# Substitutions in a nanobody against a phage tail protein

The target is a phage tail protein from Gammaproteobacteria.

Target sequence: MAKVTELKKPIKRGEKEITSINFQEPNSGSLRGLELMAIMRMDVTQVRKLVPRISDITEAEFDTLCPADLASVCADVVGFFME

Starting nanobody, numbered sequentially along the chain: QVQLQESGGGLVQPGGSLRLSCAASGSSISGYLVGWYRQAPGKQRELVAAITSSRAIQYADSVKGRFTISRDNAKNTVYLQMNSLKPEDTAVYYCTAFDVTEMEEYWGQGTQVTVSS

Here is the predicted structure of the unmutated complex.
């Protein structure tokens, strides 16, 4: 099930602004090298590695998120693993 | 409050099997993310297996096909069946439970598993 996260501070990508992130549902391959337990604790280092695997956002773009947007992304990503 | 108590560790020959149990008390962990970590002397603690309340399971690559995590809600207990044990599986095994709602993390004291000829 996909999830869209609206950004308070758009990501700049050249001439474009990205105002939302479209996340695809993760699968077991998405978690390779990562720990489900860490993702569920909102470990930012591991979420940073997961986000590019399930969206079109790069790690560098993830690093530009404001604190409020980072919190929203982490919460939405964790939501895929909750019922 | 949740208290976790591991049991079932011991000394076993290579190729052997052990079943670890993690009994929870204090409150139900049926809705929690639960798992097993292990730590060998001088090494970092590593994830072995985790299982969510929604039945999603993760195994470390090094144990896939040999270890099976399960839970028994009626007994408030989590298990780790360890088959085809190898010397590199030697470690202290820790049970952990995580309450995603309260962001509360619980750990057992660990049980030693030694795989040696």
């Amino acid at each position: 099930m996909a999830k869209v996260t609206e950004l308070k501070k758009p990501i700049k990508r050249g001439e474009k602004e990205i105002t939302s992130i479209n996340f695809q549902e993760p699968n077991s391959g998405s978690l390779r090298g990562l720990e489900l337990m860490a993702i569920m604790r909102m470990d930012v280092t591991q979420v940073r590695k997961l986000v590019p695997r399930i969206s079109d956002i790069t790690e560098a773009e993830f690093d530009t998120l404001c604190p409020a947007d980072l919190a929203s992304v982490c919460a939405d990503v964790v939501g895929f693993f909750m019922e | 409050q949740v208290q976790l108590q591991e049991s079932g560790g011991g000394l076993v020959q290579p190729g052997g099997s052990l079943r670890l149990s993690c009994a929870a008390s204090g409150s139900s962990i049926s809705g929690y993310l639960v798992g097993w970590y292990r730590q060998a002397p001088g090494k970092q603690r590593e994830l072995v297996a985790a299982i969510t309340s929604s039945r999603a399971i993760q195994y470390a690559d090094s144990v896939k096909g040999r270890f099976t995590i399960s839970r028994d809600n009626a007994k408030n207990t989590v298990y780790l069946q360890m088959n085809s044990l190898k010397p590199e599986d030697t470690a202290v095994y820790y049970c952990t439970a995580f309450d995603v709602t309260e962001m509360e993390e619980y750990w057992g004291q660990g049980t030693q598993v030694t795989v040696s000829s």

Every structure and binding effect we discuss is computed, and none is measured.

1. We begin with S to T at position 54, in CDR2. Taken alone, this variant is predicted to bind about as tightly as the starting design, our baseline. Serine rests against the target's E83, and threonine does the same. The extra methyl group finds no new partner, and we keep serine.

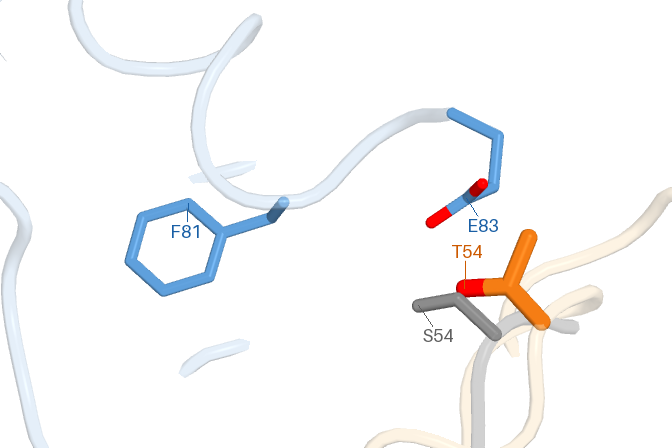
S to T at position 54 near target F81 and E83, with the old side chain gray, the new one orange and target residues blue. Only one of the repeated predictions is pictured each time, with dashes for its possible hydrogen bonds; the text counts only contacts that most of the models share.

2. Under A to I at position 50, also in CDR2, the modelled interface becomes weaker. Alanine sits against the target's M37, while the isoleucine design cannot be placed reliably on the target. There is probably too little room for a branched side chain, so alanine stays.

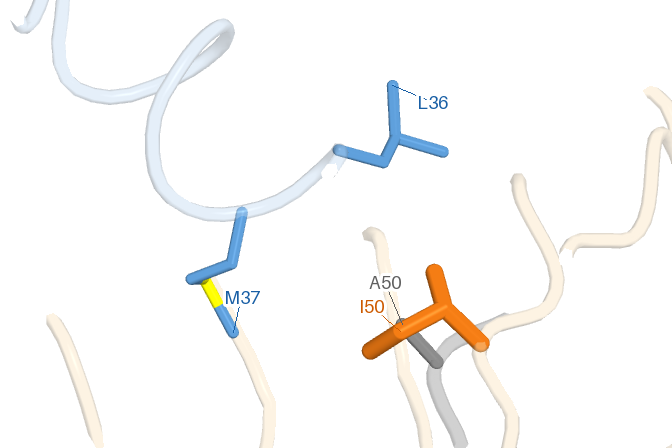
A to I at position 50, with target L36 and M37.

3. If we change T to D at position 96, in CDR3, the binder is expected to bind less strongly. Threonine also touches target M37, and with aspartate the binding arrangement becomes uncertain. A charge is plausibly costly beside that greasy methionine. We keep threonine.

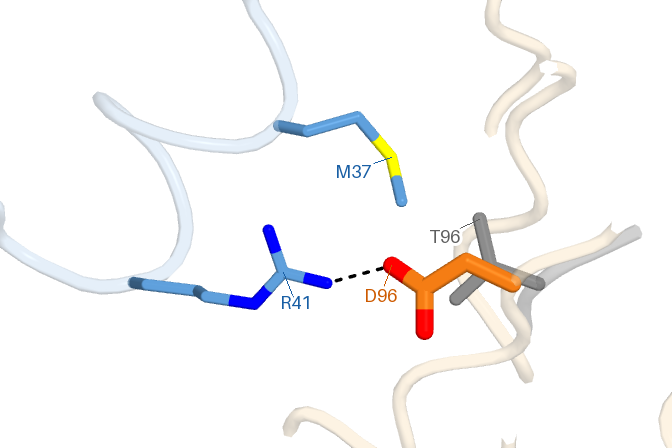
T to D at position 96, with target M37 and R41.

4. Taken alone, S to M at position 53, in CDR2, gives predicted binding much like the baseline's. Neither side chain makes lasting contact with the target. A hydrophobic group presumably earns nothing without a surface to cover, and serine remains.

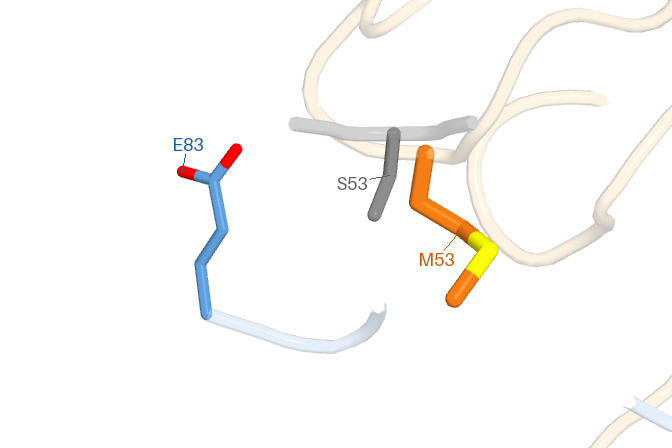
S to M at position 53, with target E83.

5. Under F to V at position 98, in CDR3, the computed interface weakens. Phenylalanine lies against M40 and R41 on a target helix, where a flat ring suits both methionine and the long arginine side chain. Valine yields no dependable complex, perhaps because it is too short to cover them. The baseline stands.

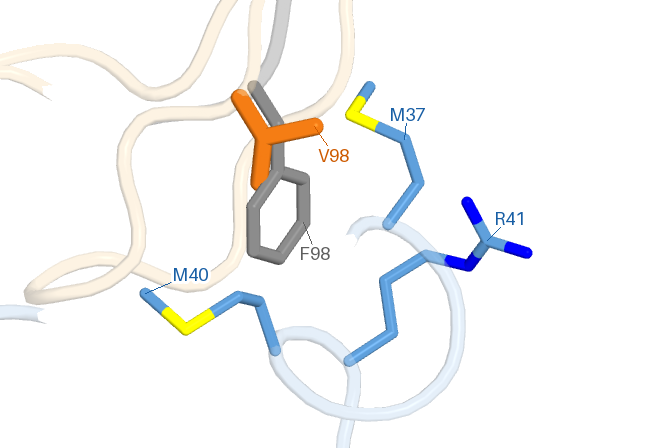
F to V at position 98, with target M37, M40 and R41.

6. If we instead change F to W at position 98, we expect the binder to hold the target less strongly. Tryptophan is aromatic too, yet the phenylalanine fit against target M40 and R41 gives way to an uncertain placement. This suggests that ring size and shape matter, and we retain phenylalanine.

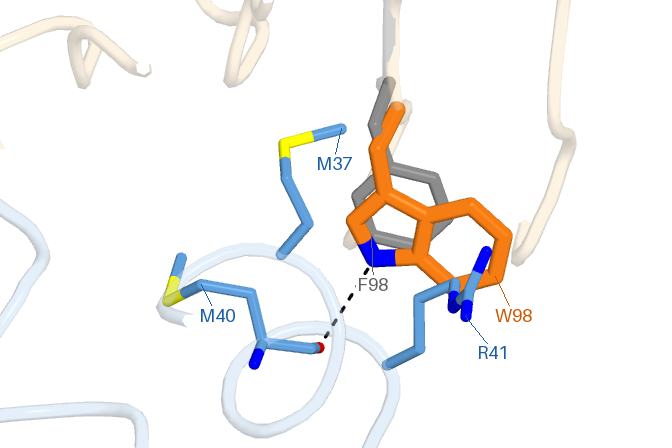
F to W at position 98, with target M37, M40 and R41.

7. Taken alone, Q to D at position 58, in CDR2, is predicted to bind less tightly than the baseline. Glutamine hydrogen-bonds to the backbone of target L34 and L36 and leans on L36. Aspartate is shorter and lacks the amide's hydrogen-bond donor, which may explain why no reliable complex emerges. Glutamine stays.

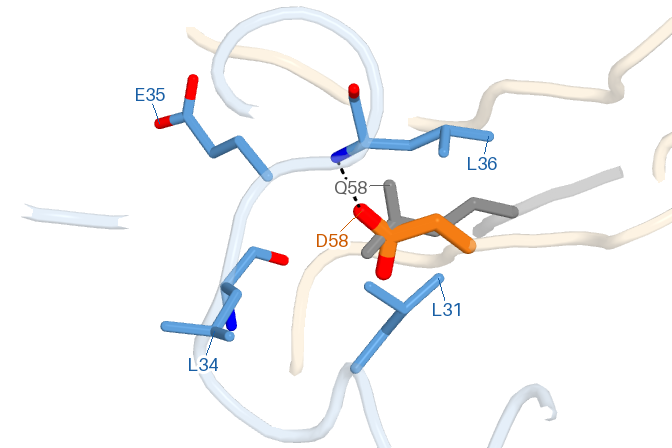
Q to D at position 58, with target L31, L34, E35 and L36.

8. Under A to F at position 56, in CDR2, the predicted interface becomes stronger. Alanine has no consistent contact, but phenylalanine reaches the target's N27, L31, L36 and F81. The ring likely buries a largely hydrophobic patch that alanine leaves uncovered. This design becomes the baseline.

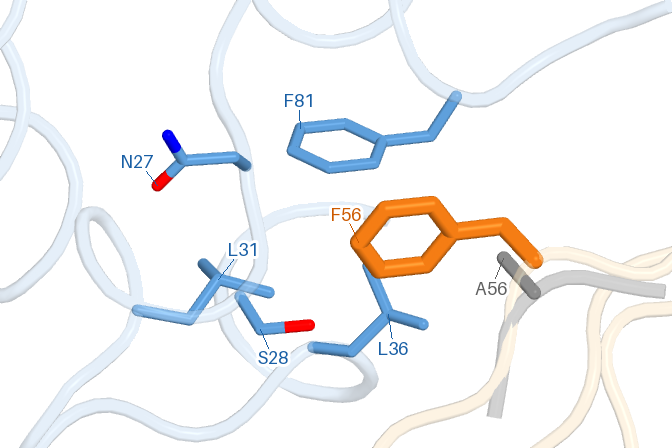
A to F at position 56, with target N27, S28, L31, L36 and F81.

9. If we change F to D at position 98, the binder is expected to bind less strongly than this new baseline. We might imagine aspartate pairing with target R41, but no trustworthy arrangement appears. Losing the ring against target M40 and R41 probably outweighs any attraction, so we keep phenylalanine.

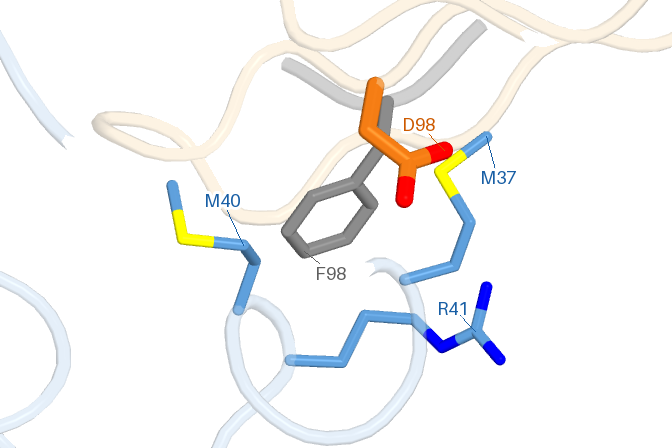
F to D at position 98, with target M37, M40 and R41.

10. Taken alone, S to R at position 54 is modelled to bind about as tightly as the baseline. Serine now only grazes target E83. Arginine has the opposite charge to that glutamate, yet forms no stable contact with the target. The baseline is unchanged.

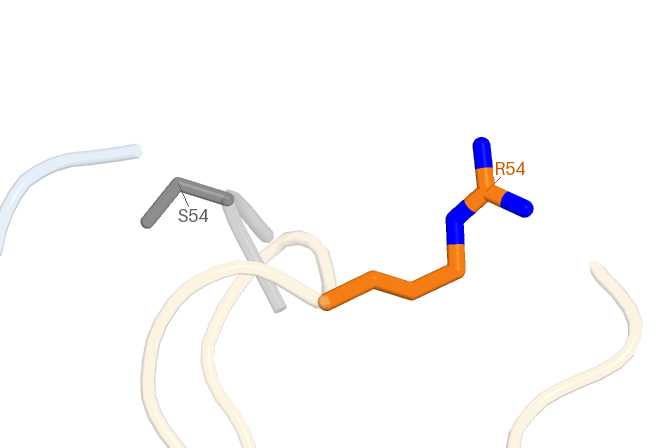
S to R at position 54, with the old binder laid onto the new pose and no target residue close enough to draw.

11. Under F to I at position 56, the modelled interface becomes weaker. Of the ring's partners on the target, N27, L31, L36 and F81, isoleucine retains only F81. Hydrophobicity alone seems insufficient without the reach and breadth of a ring. Phenylalanine stays.

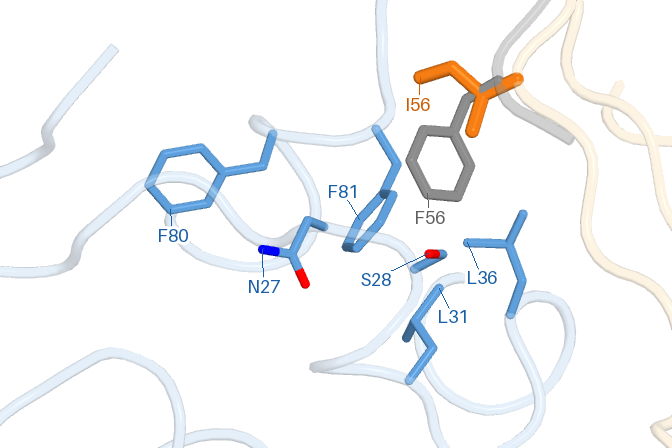
F to I at position 56, with target N27, S28, L31, L36, F80 and F81.

12. If we change F to E at position 98, the binder is predicted to bind far less strongly. The ring's packing on target M40 and R41 again gives way to an unreliable placement. Glutamate's extra length does not rescue an acid here, though the contacts cannot tell us why the penalty exceeds aspartate's. We keep the baseline.

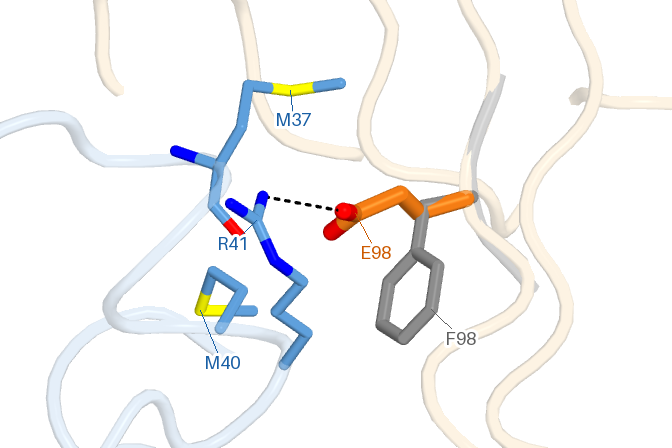
F to E at position 98, with target M37, M40 and R41.

13. Taken alone, S to N at position 54 is predicted to bind more tightly than the baseline. Where serine just brushes target E83, asparagine hydrogen-bonds to the backbone of target F80 and nestles against F81, M82 and E83.

Its neighbors in the binder join in: T52 packs against target F81 and hydrogen-bonds to its backbone, while S53 bonds to the backbone of target E83. The compact amide appears to fasten CDR2 to the end of the target chain in a way that serine, threonine and arginine do not. We carry N54 forward alongside F56.

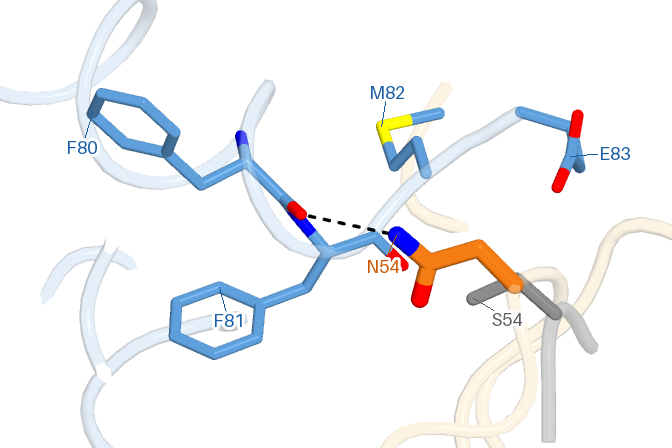
S to N at position 54, with target F80, F81, M82 and E83.

14. Under L to A at position 33, in CDR1, the computed interface becomes much stronger. Leucine touches target L36, M37 and M40, and alanine keeps only the methionines. But look at the rest of the binder: A50 now reaches target L36, T52 reaches M40, and V100 reaches V78, although M103 loses touch with R41.

Leucine may have been propping the surfaces apart, so that trimming it lets the surrounding residues settle closer. This design is our new baseline.

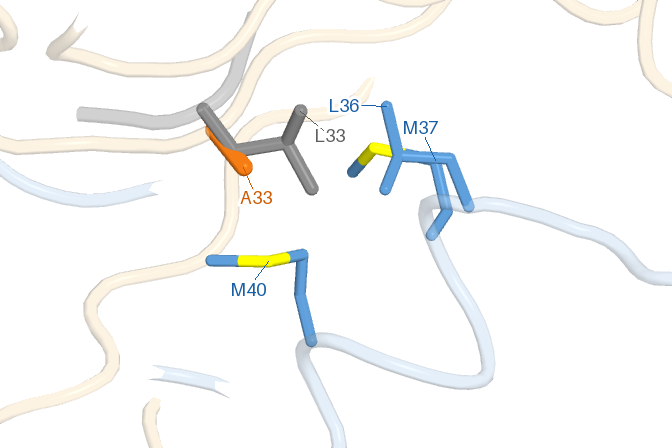
L to A at position 33, with target L36, M37 and M40.

15. If we change S to T at position 53, the binder is expected to bind about as strongly. Both residues hydrogen-bond to the backbone of target E83, and the added methyl group brings no further contact. We stay with serine.

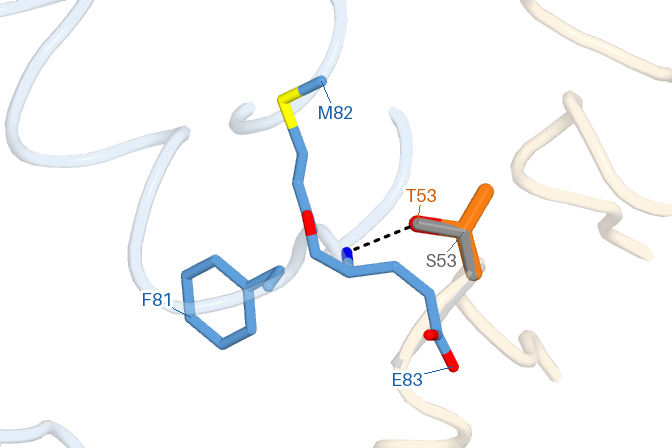
S to T at position 53, with target F81, M82 and E83.

16. Taken alone, N to Y at position 54 is predicted to bind far less tightly than the baseline. Tyrosine still touches target M82 and E83, but gives up the packing on F81 and the hydrogen bond to F80's backbone. The binder's S53 also loses its bond to target E83. The bulky ring apparently cannot sustain the network built around the amide, so asparagine remains.

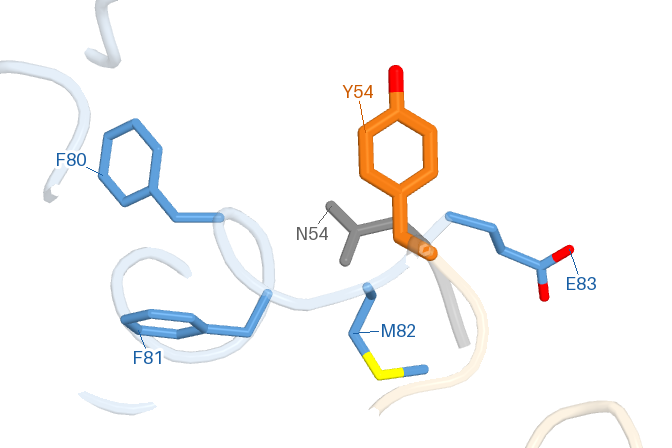
N to Y at position 54, with target F80, F81, M82 and E83.

17. Under F to R at position 98, the predicted interface weakens. Like phenylalanine, arginine lies against target M40 and R41, and it even adds a hydrogen bond to M40's backbone. Placing a flexible, positive side chain beside R41 may cost more than that bond returns. We keep phenylalanine.

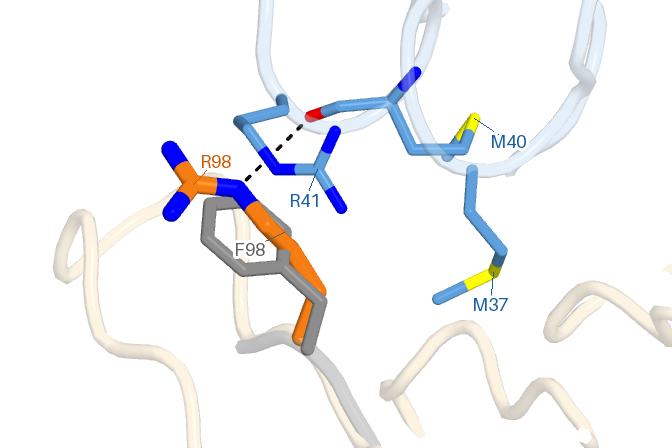
F to R at position 98, with target M37, M40 and R41.

18. If we change T to Y at position 52, in CDR2, the binder is expected to bind far less strongly. Tyrosine keeps contact with target M40 and F81 and adds M82, but loses L36 and the hydrogen bond to F81's backbone. The binder's S53 and N54 lose their bonds to the target backbone too, and N54 comes away from F81.

A new salt bridge from binder R55 to target E25 does not compensate. The large ring probably pushes the loop out of place, and threonine stays.

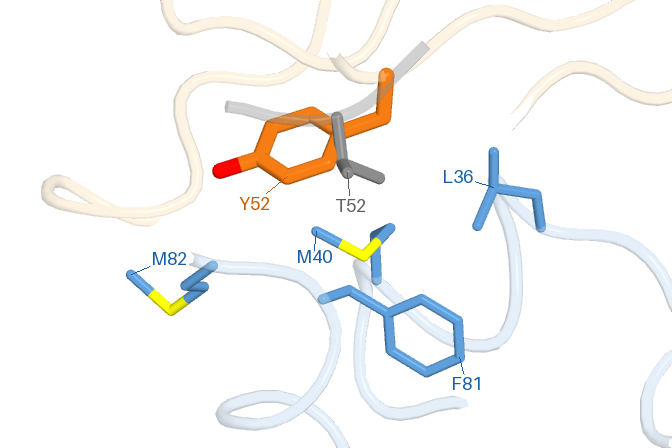
T to Y at position 52, with target L36, M40, F81 and M82.

Our best design therefore combines A to F at position 56, S to N at position 54 and L to A at position 33. It is predicted to bind far more strongly than the starting nanobody, and its interface is modelled with confidence.

Final sequence: QVQLQESGGGLVQPGGSLRLSCAASGSSISGYAVGWYRQAPGKQRELVAAITSNRFIQYADSVKGRFTISRDNAKNTVYLQMNSLKPEDTAVYYCTAFDVTEMEEYWGQGTQVTVSS

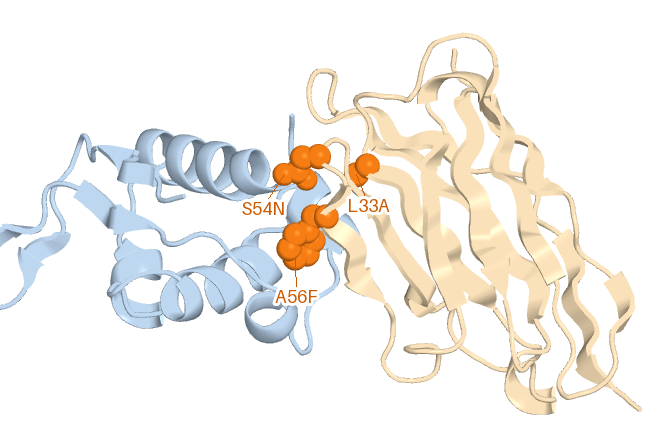
The whole final complex, with the target pale blue, the binder pale orange and the side chains that differ from the start as orange spheres.

So what does this target want? The predictions favor a close fit over its hydrophobic L36, M37 and M40, with small binder residues, A33 and A50, at the center. They favor phenylalanine on either side: at position 56 to span target N27, L31, L36 and F81, and at position 98 against target M40 and R41.

They also favor polar side chains that reach the target's backbone. Binder T52, N54 and either serine or threonine at 53 hold the stretch from target F80 to E83, while Q58 holds L34 and L36. In the final model, binder Y37 and L47 meet target E35 and M37, V100 covers V78 and M82, and E105 pairs with R41, though no substitution tests those binder positions.

The predictions argue against added bulk at binder positions 33 and 50, tyrosine at 52 or 54, isoleucine at 56, and aspartate at 58 or 96. At 98, every replacement tried, whether smaller, larger or charged, is expected to bind less well than phenylalanine.